Nanobody mutations against the serine/threonine-protein kinase RsbW

Target, RsbW from the Terrabacteria group: MSGSAVSEHRLDFASPPDDVSAVHDFLAGVWGTEPTVGPEDRMAFELALIELASNVVEHAGGGARVACSLDLAVTGDGLEARLTDDGRPTSVDPSAAALPDASAESGRGLALVGMVVDELRYERDGDRNRWTVRRGRAADGAAH

Starting nanobody, numbered sequentially along the chain: EVQLVESGGGLVQAGGSLRLSCVASGIEIRYTRMAWYRQPPGNERDWVATIGIIDITYADSVKGRFTVSRDNAKNTLYLQMNSLEPEDTATYYCWDRFDKIWGQGTLVTVSS

Predicted structure:
Amino acid sequence: MSGSAVSEHRLDFASPPDDVSAVHDFLAGVWGTEPTVGPEDRMAFELALIELASNVVEHAGGGARVACSLDLAVTGDGLEARLTDDGRPTSVDPSAAALPDASAESGRGLALVGMVVDELRYERDGDRNRWTVRRGRAADGAAH
Amino acid sequence: EVQLVESGGGLVQAGGSLRLSCVASGIEIRYTRMAWYRQPPGNERDWVATIGIIDITYADSVKGRFTVSRDNAKNTLYLQMNSLEPEDTATYYCWDRFDKIWGQGTLVTVSS
């Protein structure tokens, strides 16, 4: 289990009118209050969340408004986040045995996320998509 | 609570093969980056292989001889070891990086 949260942060946004810049601004705020998160971990987690948010903005909405929430926890074990949206189900499942067509834009973004996180989960729960990502701190002992 | 239990170790002649298992509970390995490490007698643990969400990587010393895989239905991680050499003698561990959980290890002895 993750250790006790050092801090918890939440962003609610909707596309339209928001875009991924809302996530950029949110993370800048989080990093400002969490100096113990090192630059490698910031970069990796920011990449992961921006790619997931981009997928939501571009694909889950289908031309209609999509409401999203992003919960981020900084813990002793590392970084954990959940992105929940009310858009259409994704056609890409990162837990599948083989990557989707590598030329597909959304499949490439999820591949990048998978390379930088320790856990990447997608669930469809009723009418909502739920993405969960976790990354351990790079500064911890046994690295790999 | 995350627990990892390795098995499948034993004594094997050089050139032989073994398959190790790591049964996980408290996590779903299909979504989790997992790794194999080994600790030769009297030495530190060395990285062997990582099975990530989308990629698999191996230490140079085992590349082409060892293969890591998952059985998601059994929540079990495998290490298939072929063309074993005496230098592969070690206690082998599976590793959950995020939760910082090791299994108890399983001993592999390769005789010349």

All structures were modelled, and computation rather than measurement decided whether a mutation strengthened binding, weakened it or left it alone.

Design 1. With valine in place of Ile54 in CDR2, the nanobody was expected to be a stronger binder. Isoleucine had rested on Ala111, Gly114 and Met115 in a target helix, and valine kept the first two. The binder's Arg30 also gained a salt bridge to the target's Asp93. The shorter side chain may have seated more easily against the helix. This design became the incumbent.

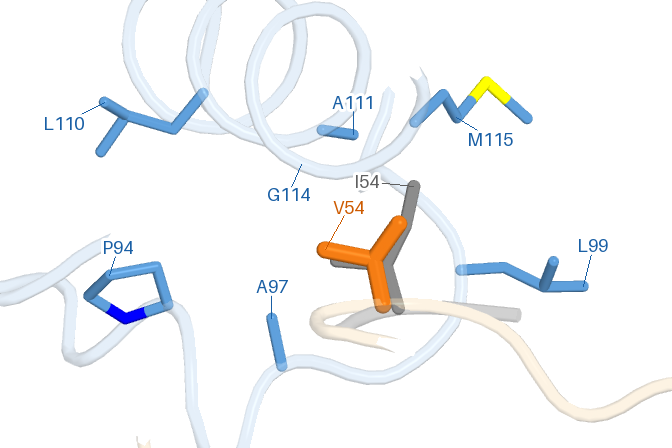
Valine (orange) in place of Ile54 (gray), with target residues in blue, including Ala111, Gly114 and Met115. Throughout, dashed lines are the polar contacts of just the one model drawn; the text goes by what most predictions agree on, which may be fewer bonds.

Design 2. Methionine in place of Glu28 in CDR1, together with glutamine in place of Lys100 in CDR3, scored far below the incumbent. The original residues had formed salt bridges with the target's Arg121 and Asp140, respectively, which neutral side chains cannot do. No reliable complex was predicted, and the effects of the two mutations could not be separated.

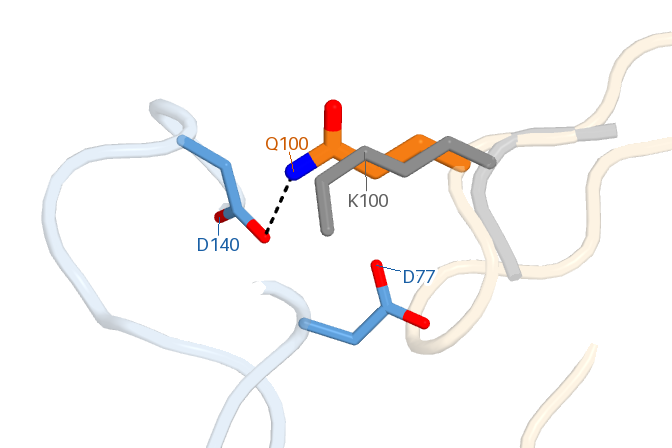
Glutamine in place of Lys100, with the target's Asp77 and Asp140.

Design 3. Histidine in place of Phe98 in CDR3 came out far behind in the prediction. Phenylalanine had lain against the target's Asp77, Glu80, Asp118, Arg134, Arg135 and Gly136, whereas the mutant could not be docked with confidence. Although that patch is rich in charges, its backbone and side-chain carbons may have suited a nonpolar ring better.

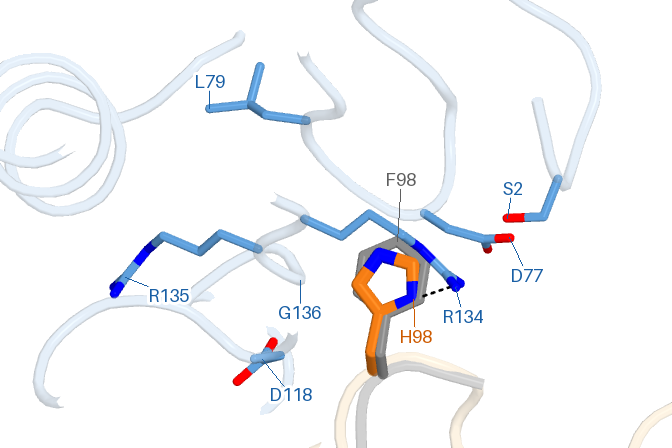
Histidine in place of Phe98, near the target's Asp118, Arg134, Arg135 and Gly136.

Design 4. Aspartate in place of Thr32 in CDR1 was expected to make a much weaker binder. Threonine had only grazed the target's Asp118, yet the mutation left the binding mode uncertain. Repulsion from a new negative charge beside that aspartate was a plausible cause.

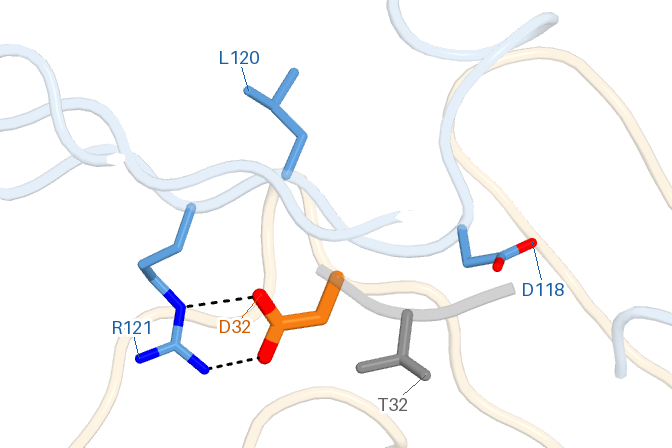
Aspartate in place of Thr32, with the target's Asp118, Leu120 and Arg121.

Design 5. The design with isoleucine in place of Phe98 scored about level with the incumbent, which was retained. Isoleucine still touched the target's Asp118, Arg134 and Arg135 but no longer reached Asp77, Glu80 or Gly136. The binder's Arg30, Tyr31 and Trp95 also gave up contacts. Apparently the aromatic ring was dispensable when another nonpolar group replaced it.

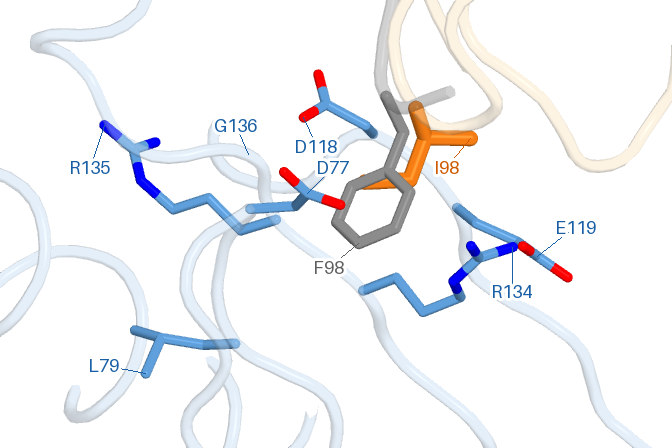
Isoleucine in place of Phe98, near the target's Asp118, Arg134 and Arg135.

Design 6. Arginine in place of Asp99 in CDR3 came out far ahead in the prediction. The charge reversal traded a salt bridge with the target's Arg134 for one with Glu119, while leaving arginine near the like charge of Arg134. The binder's Phe98 added contact with the target's Gly78, and Lys100 gained a hydrogen bond to the backbone of the target's Asp77. The new pairing and these additions seemed to outweigh any repulsion. Arg99 joined Val54 in the new incumbent.

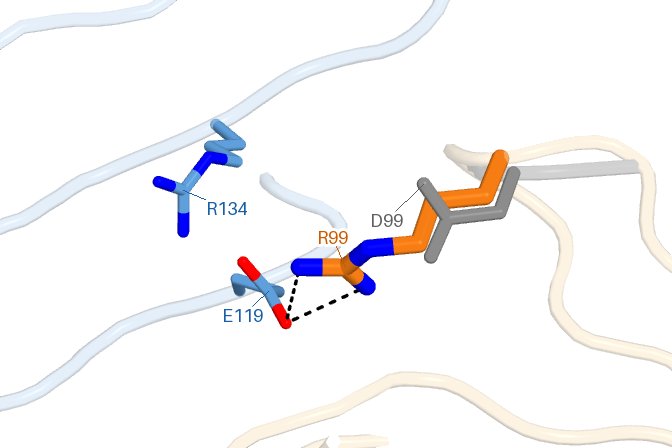
Arginine in place of Asp99, with the target's Glu119 and Arg134.

Design 7. With leucine in place of Arg97 in CDR3, the nanobody scored far below the incumbent. Arginine had leaned on the target's Asp118 and His144 and formed a salt bridge with the aspartate. Leucine merely brushed the target's Asp118 and Ala142, and the binder's Phe98 lost touch with the target's Asp77. The position probably needed arginine's reach and positive charge.

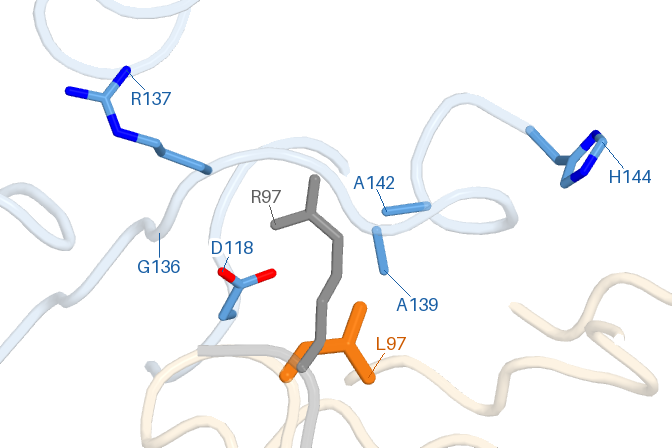
Leucine in place of Arg97, with the target's Asp118, Ala142 and His144.

Design 8. A much weaker binder was expected from glutamine in place of Phe98. The ring had covered a patch including the target's Gly78, Asp118 and Arg134 through Gly136, but glutamine yielded no dependable model of the complex. As with histidine, a polar group may have been costly to shield from water there.

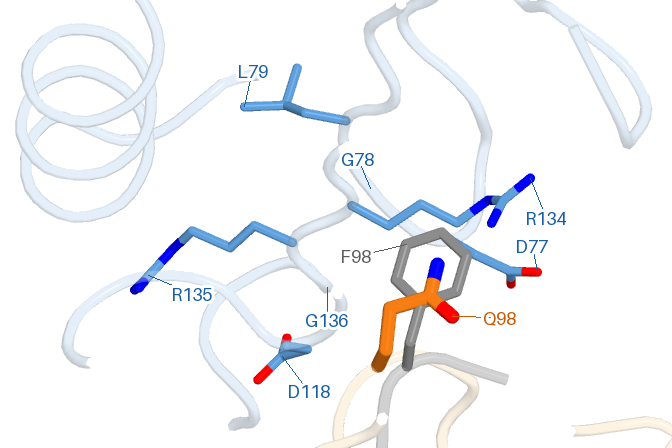
Glutamine in place of Phe98, near the target's Gly78, Asp118, Arg134 and Arg135.

Design 9. Asparagine in place of Val54, combined with histidine in place of Phe98, came out far behind in the prediction. Valine had touched the target's Gly114 and Met115, and phenylalanine the patch around Arg134. With both positions polar, the docking was unreliable. Histidine alone had been heavily penalized in design 3, so this result said little about asparagine.

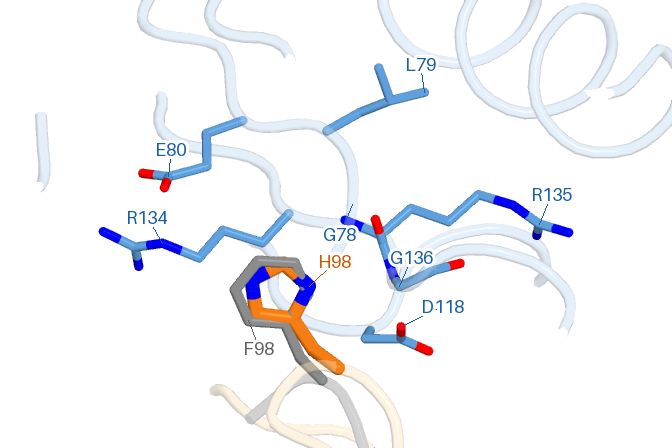
Histidine in place of Phe98, near the target's Glu80, Asp118 and Arg134.

Design 10. Leucine in place of Ile53 in CDR2, together with alanine in place of Phe98, scored above the incumbent. Leucine kept isoleucine's contacts with the target's Gly114, Val117, Glu119 and Leu120 and added Asp118. Of the ring's broad patch, alanine touched only Arg134. In the framework, Tyr37 gained contacts with the target's Ala142 and His144, including a hydrogen bond to the latter's backbone, while the binder's Arg30 and Lys100 each lost a hydrogen bond. Neither mutation could be credited alone, and both were carried into the new incumbent.

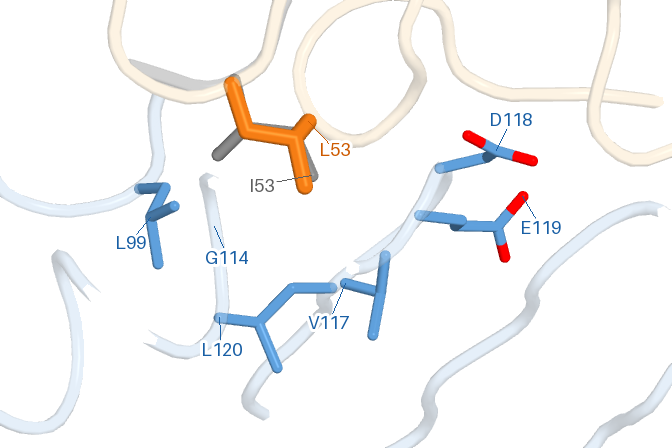
Leucine in place of Ile53, with the target's Gly114 and Val117 through Leu120.

Design 11. Glutamine in place of Arg33 in CDR1 was expected to give a far weaker binder. It preserved both the packing against the target's Asp118 and their backbone-to-backbone hydrogen bond, but not arginine's bond to the His144 backbone. The binder's Thr50 also lost its bond to that backbone, and Tyr37 left the target's Ala142. The longer arginine may have helped hold the target's C-terminal tail against the nanobody.

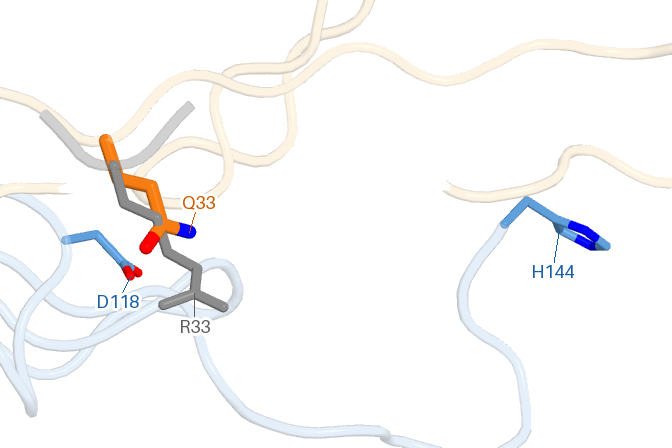
Glutamine in place of Arg33, with the target's Asp118 and His144.

Design 12. Phenylalanine in place of Val54 scored far below the incumbent, in which valine touched the target's Ala111, Gly114 and Met115. The ring dropped Met115 and extended to the target's Leu99, Pro100 and Leu110, while the binder's Leu53 lost contact with the target's Val117. Despite the wider hydrophobic contact, the extra bulk may have disturbed how CDR2 sat on the helix.

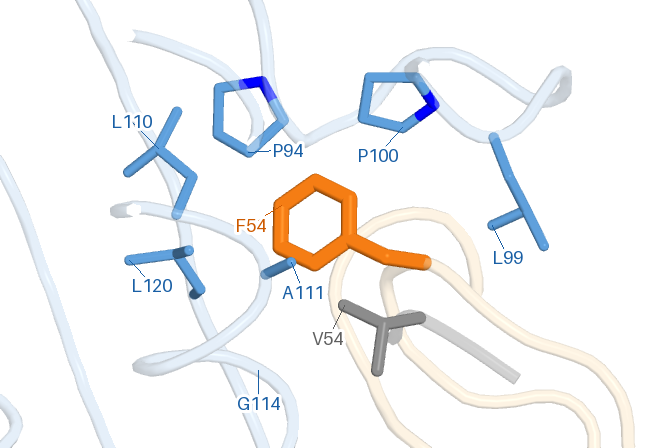
Phenylalanine in place of Val54, among the target's Leu99, Pro100, Leu110, Ala111 and Gly114.

Design 13. With arginine in place of Val54, the design came out far behind in the prediction. Of valine's partners on the target helix, only Ala111 remained. The binder's Arg33 gained a salt bridge to the target's Asp118, but both it and Tyr37 lost contacts with the target's tail. A long, charged side chain seemed ill suited to this nonpolar surface.

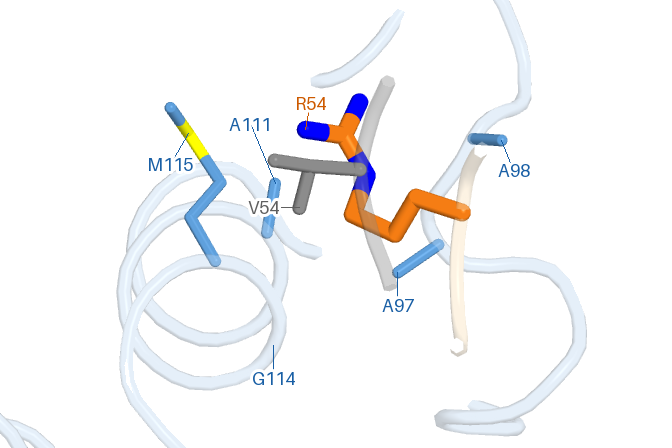
Arginine in place of Val54, with the target's Ala111, Gly114 and Met115.

Design 14. The nanobody carrying asparagine in place of Leu53 was expected to be a much weaker binder. Leucine had nestled against the target's Gly114 and Val117 through Leu120, whereas asparagine only skimmed Gly114, Leu120 and a nearby loop. The binder's Arg33 swung from the target's His144 to the backbone of Gly114, Met115 and Val117. Those new hydrogen bonds apparently could not make up for the lost hydrophobic packing and tail contacts.

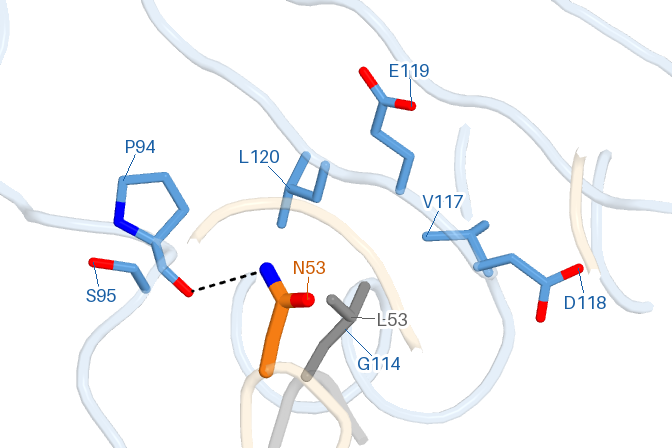
Asparagine in place of Leu53, with the target's Gly114, Val117 and Leu120.

Design 15. Arginine in place of Tyr31 in CDR1 scored below the incumbent. It retained tyrosine's backbone hydrogen bond with the target's Leu120 and its packing on Arg121, and added bonds to the backbone of the target's Pro94 and Ala96. Elsewhere, the binder's Thr32 lost its hydrogen bond to the target's Glu119, and Val54 lost contact with the target's Ala111. With gains as well as losses, the contacts did not clearly explain the decline.

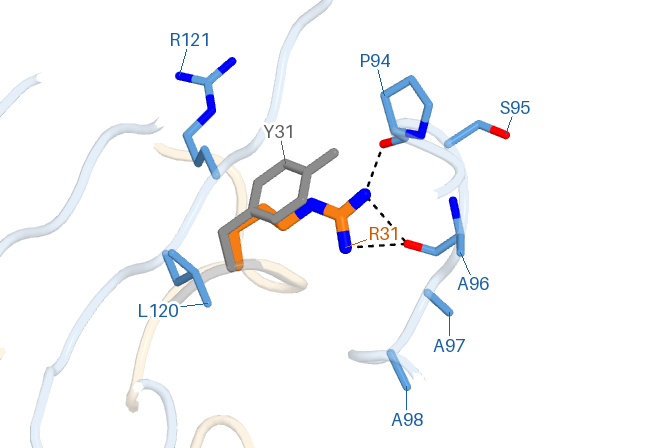
Arginine in place of Tyr31, with the target's Pro94, Ala96, Leu120 and Arg121.

Design 16. Glutamine in place of both Arg97 and Arg99 came out far behind in the prediction. These CDR3 arginines had formed salt bridges with the target's Asp118 and Glu119, and without them no trustworthy complex emerged. Neutralizing them would also have eased repulsion from the target's Arg135 and Arg134, so attraction to the acidic pair probably mattered more, though each mutation's share was unknown.

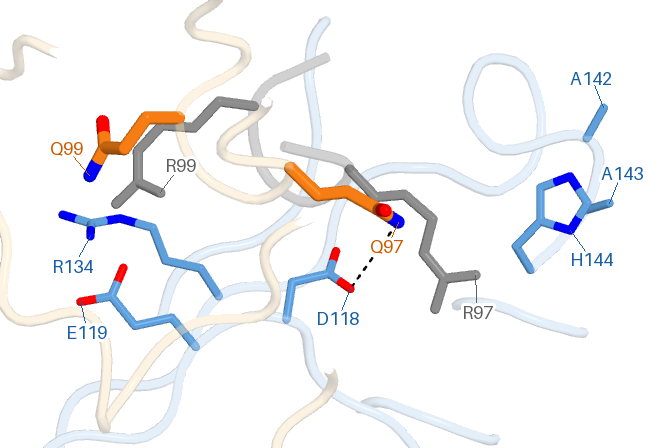
Glutamine in place of Arg97 and Arg99, with the target's Asp118, Glu119 and Arg134.

Design 17. Serine in place of Ala98 scored far below the incumbent. Alanine had touched the target's Arg134, and serine met Asp118 instead. The binder's Thr32 lost its bond to the target's Glu119, and Lys100 lost its packing on the target's Gly136 and its bond to the Asp140 backbone. Together with histidine and glutamine, serine suggested that position 98 tolerated polarity poorly at any size tried.

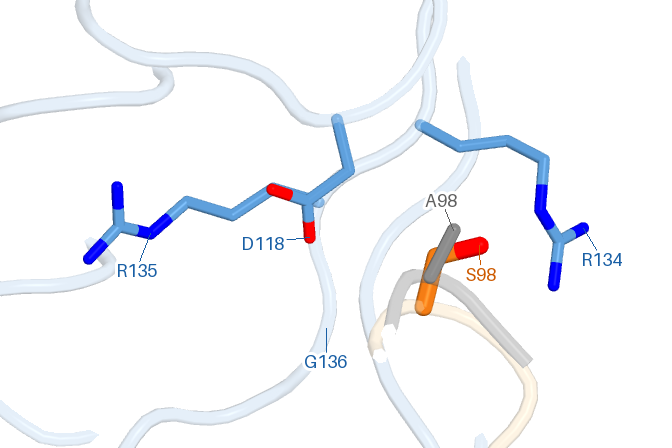
Serine in place of Ala98, with the target's Asp118 and Arg134.

Design 10 was the best overall, carrying Leu53, Val54, Ala98 and Arg99. Its interface was modelled with confidence, and it was expected to be a far stronger binder than the starting nanobody.

Final sequence: EVQLVESGGGLVQAGGSLRLSCVASGIEIRYTRMAWYRQPPGNERDWVATIGLVDITYADSVKGRFTVSRDNAKNTLYLQMNSLEPEDTATYYCWDRARKIWGQGTLVTVSS

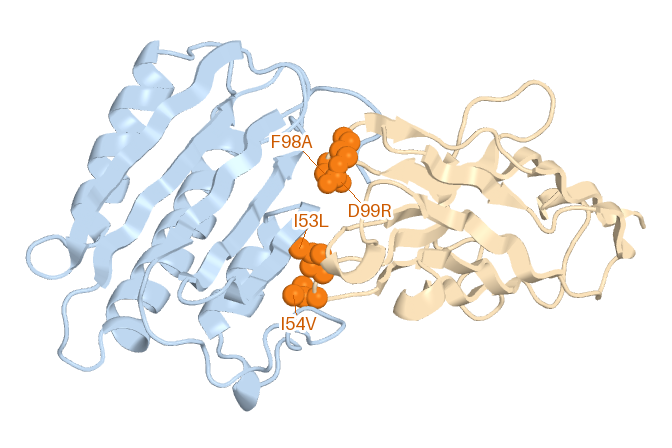
The final complex, with the target pale blue, the binder pale orange and the side chains that differ from the start as orange spheres.

The predictions favored a binder anchored on the target strand from Asp118 to Arg121. The binder's Tyr31 and Arg33 paired with its backbone, Glu28 formed a salt bridge with the target's Arg121, and arginines at 97 and 99 met the acidic Asp118 and Glu119. The binder's Arg33, Tyr37, Trp47, Thr50, Trp95 and Lys100 held the target's C-terminal stretch. Against the helix and the start of the strand, the preference was for aliphatic side chains, leucine or isoleucine at binder position 53 and compact valine at 54. At 98, a nonpolar side chain appeared to matter more than a large one. The predictions argued against polar residues at 53 or 98, bulky ones at 54, aspartate at 32, arginine at 31, and giving up the arginines at 33 or 97.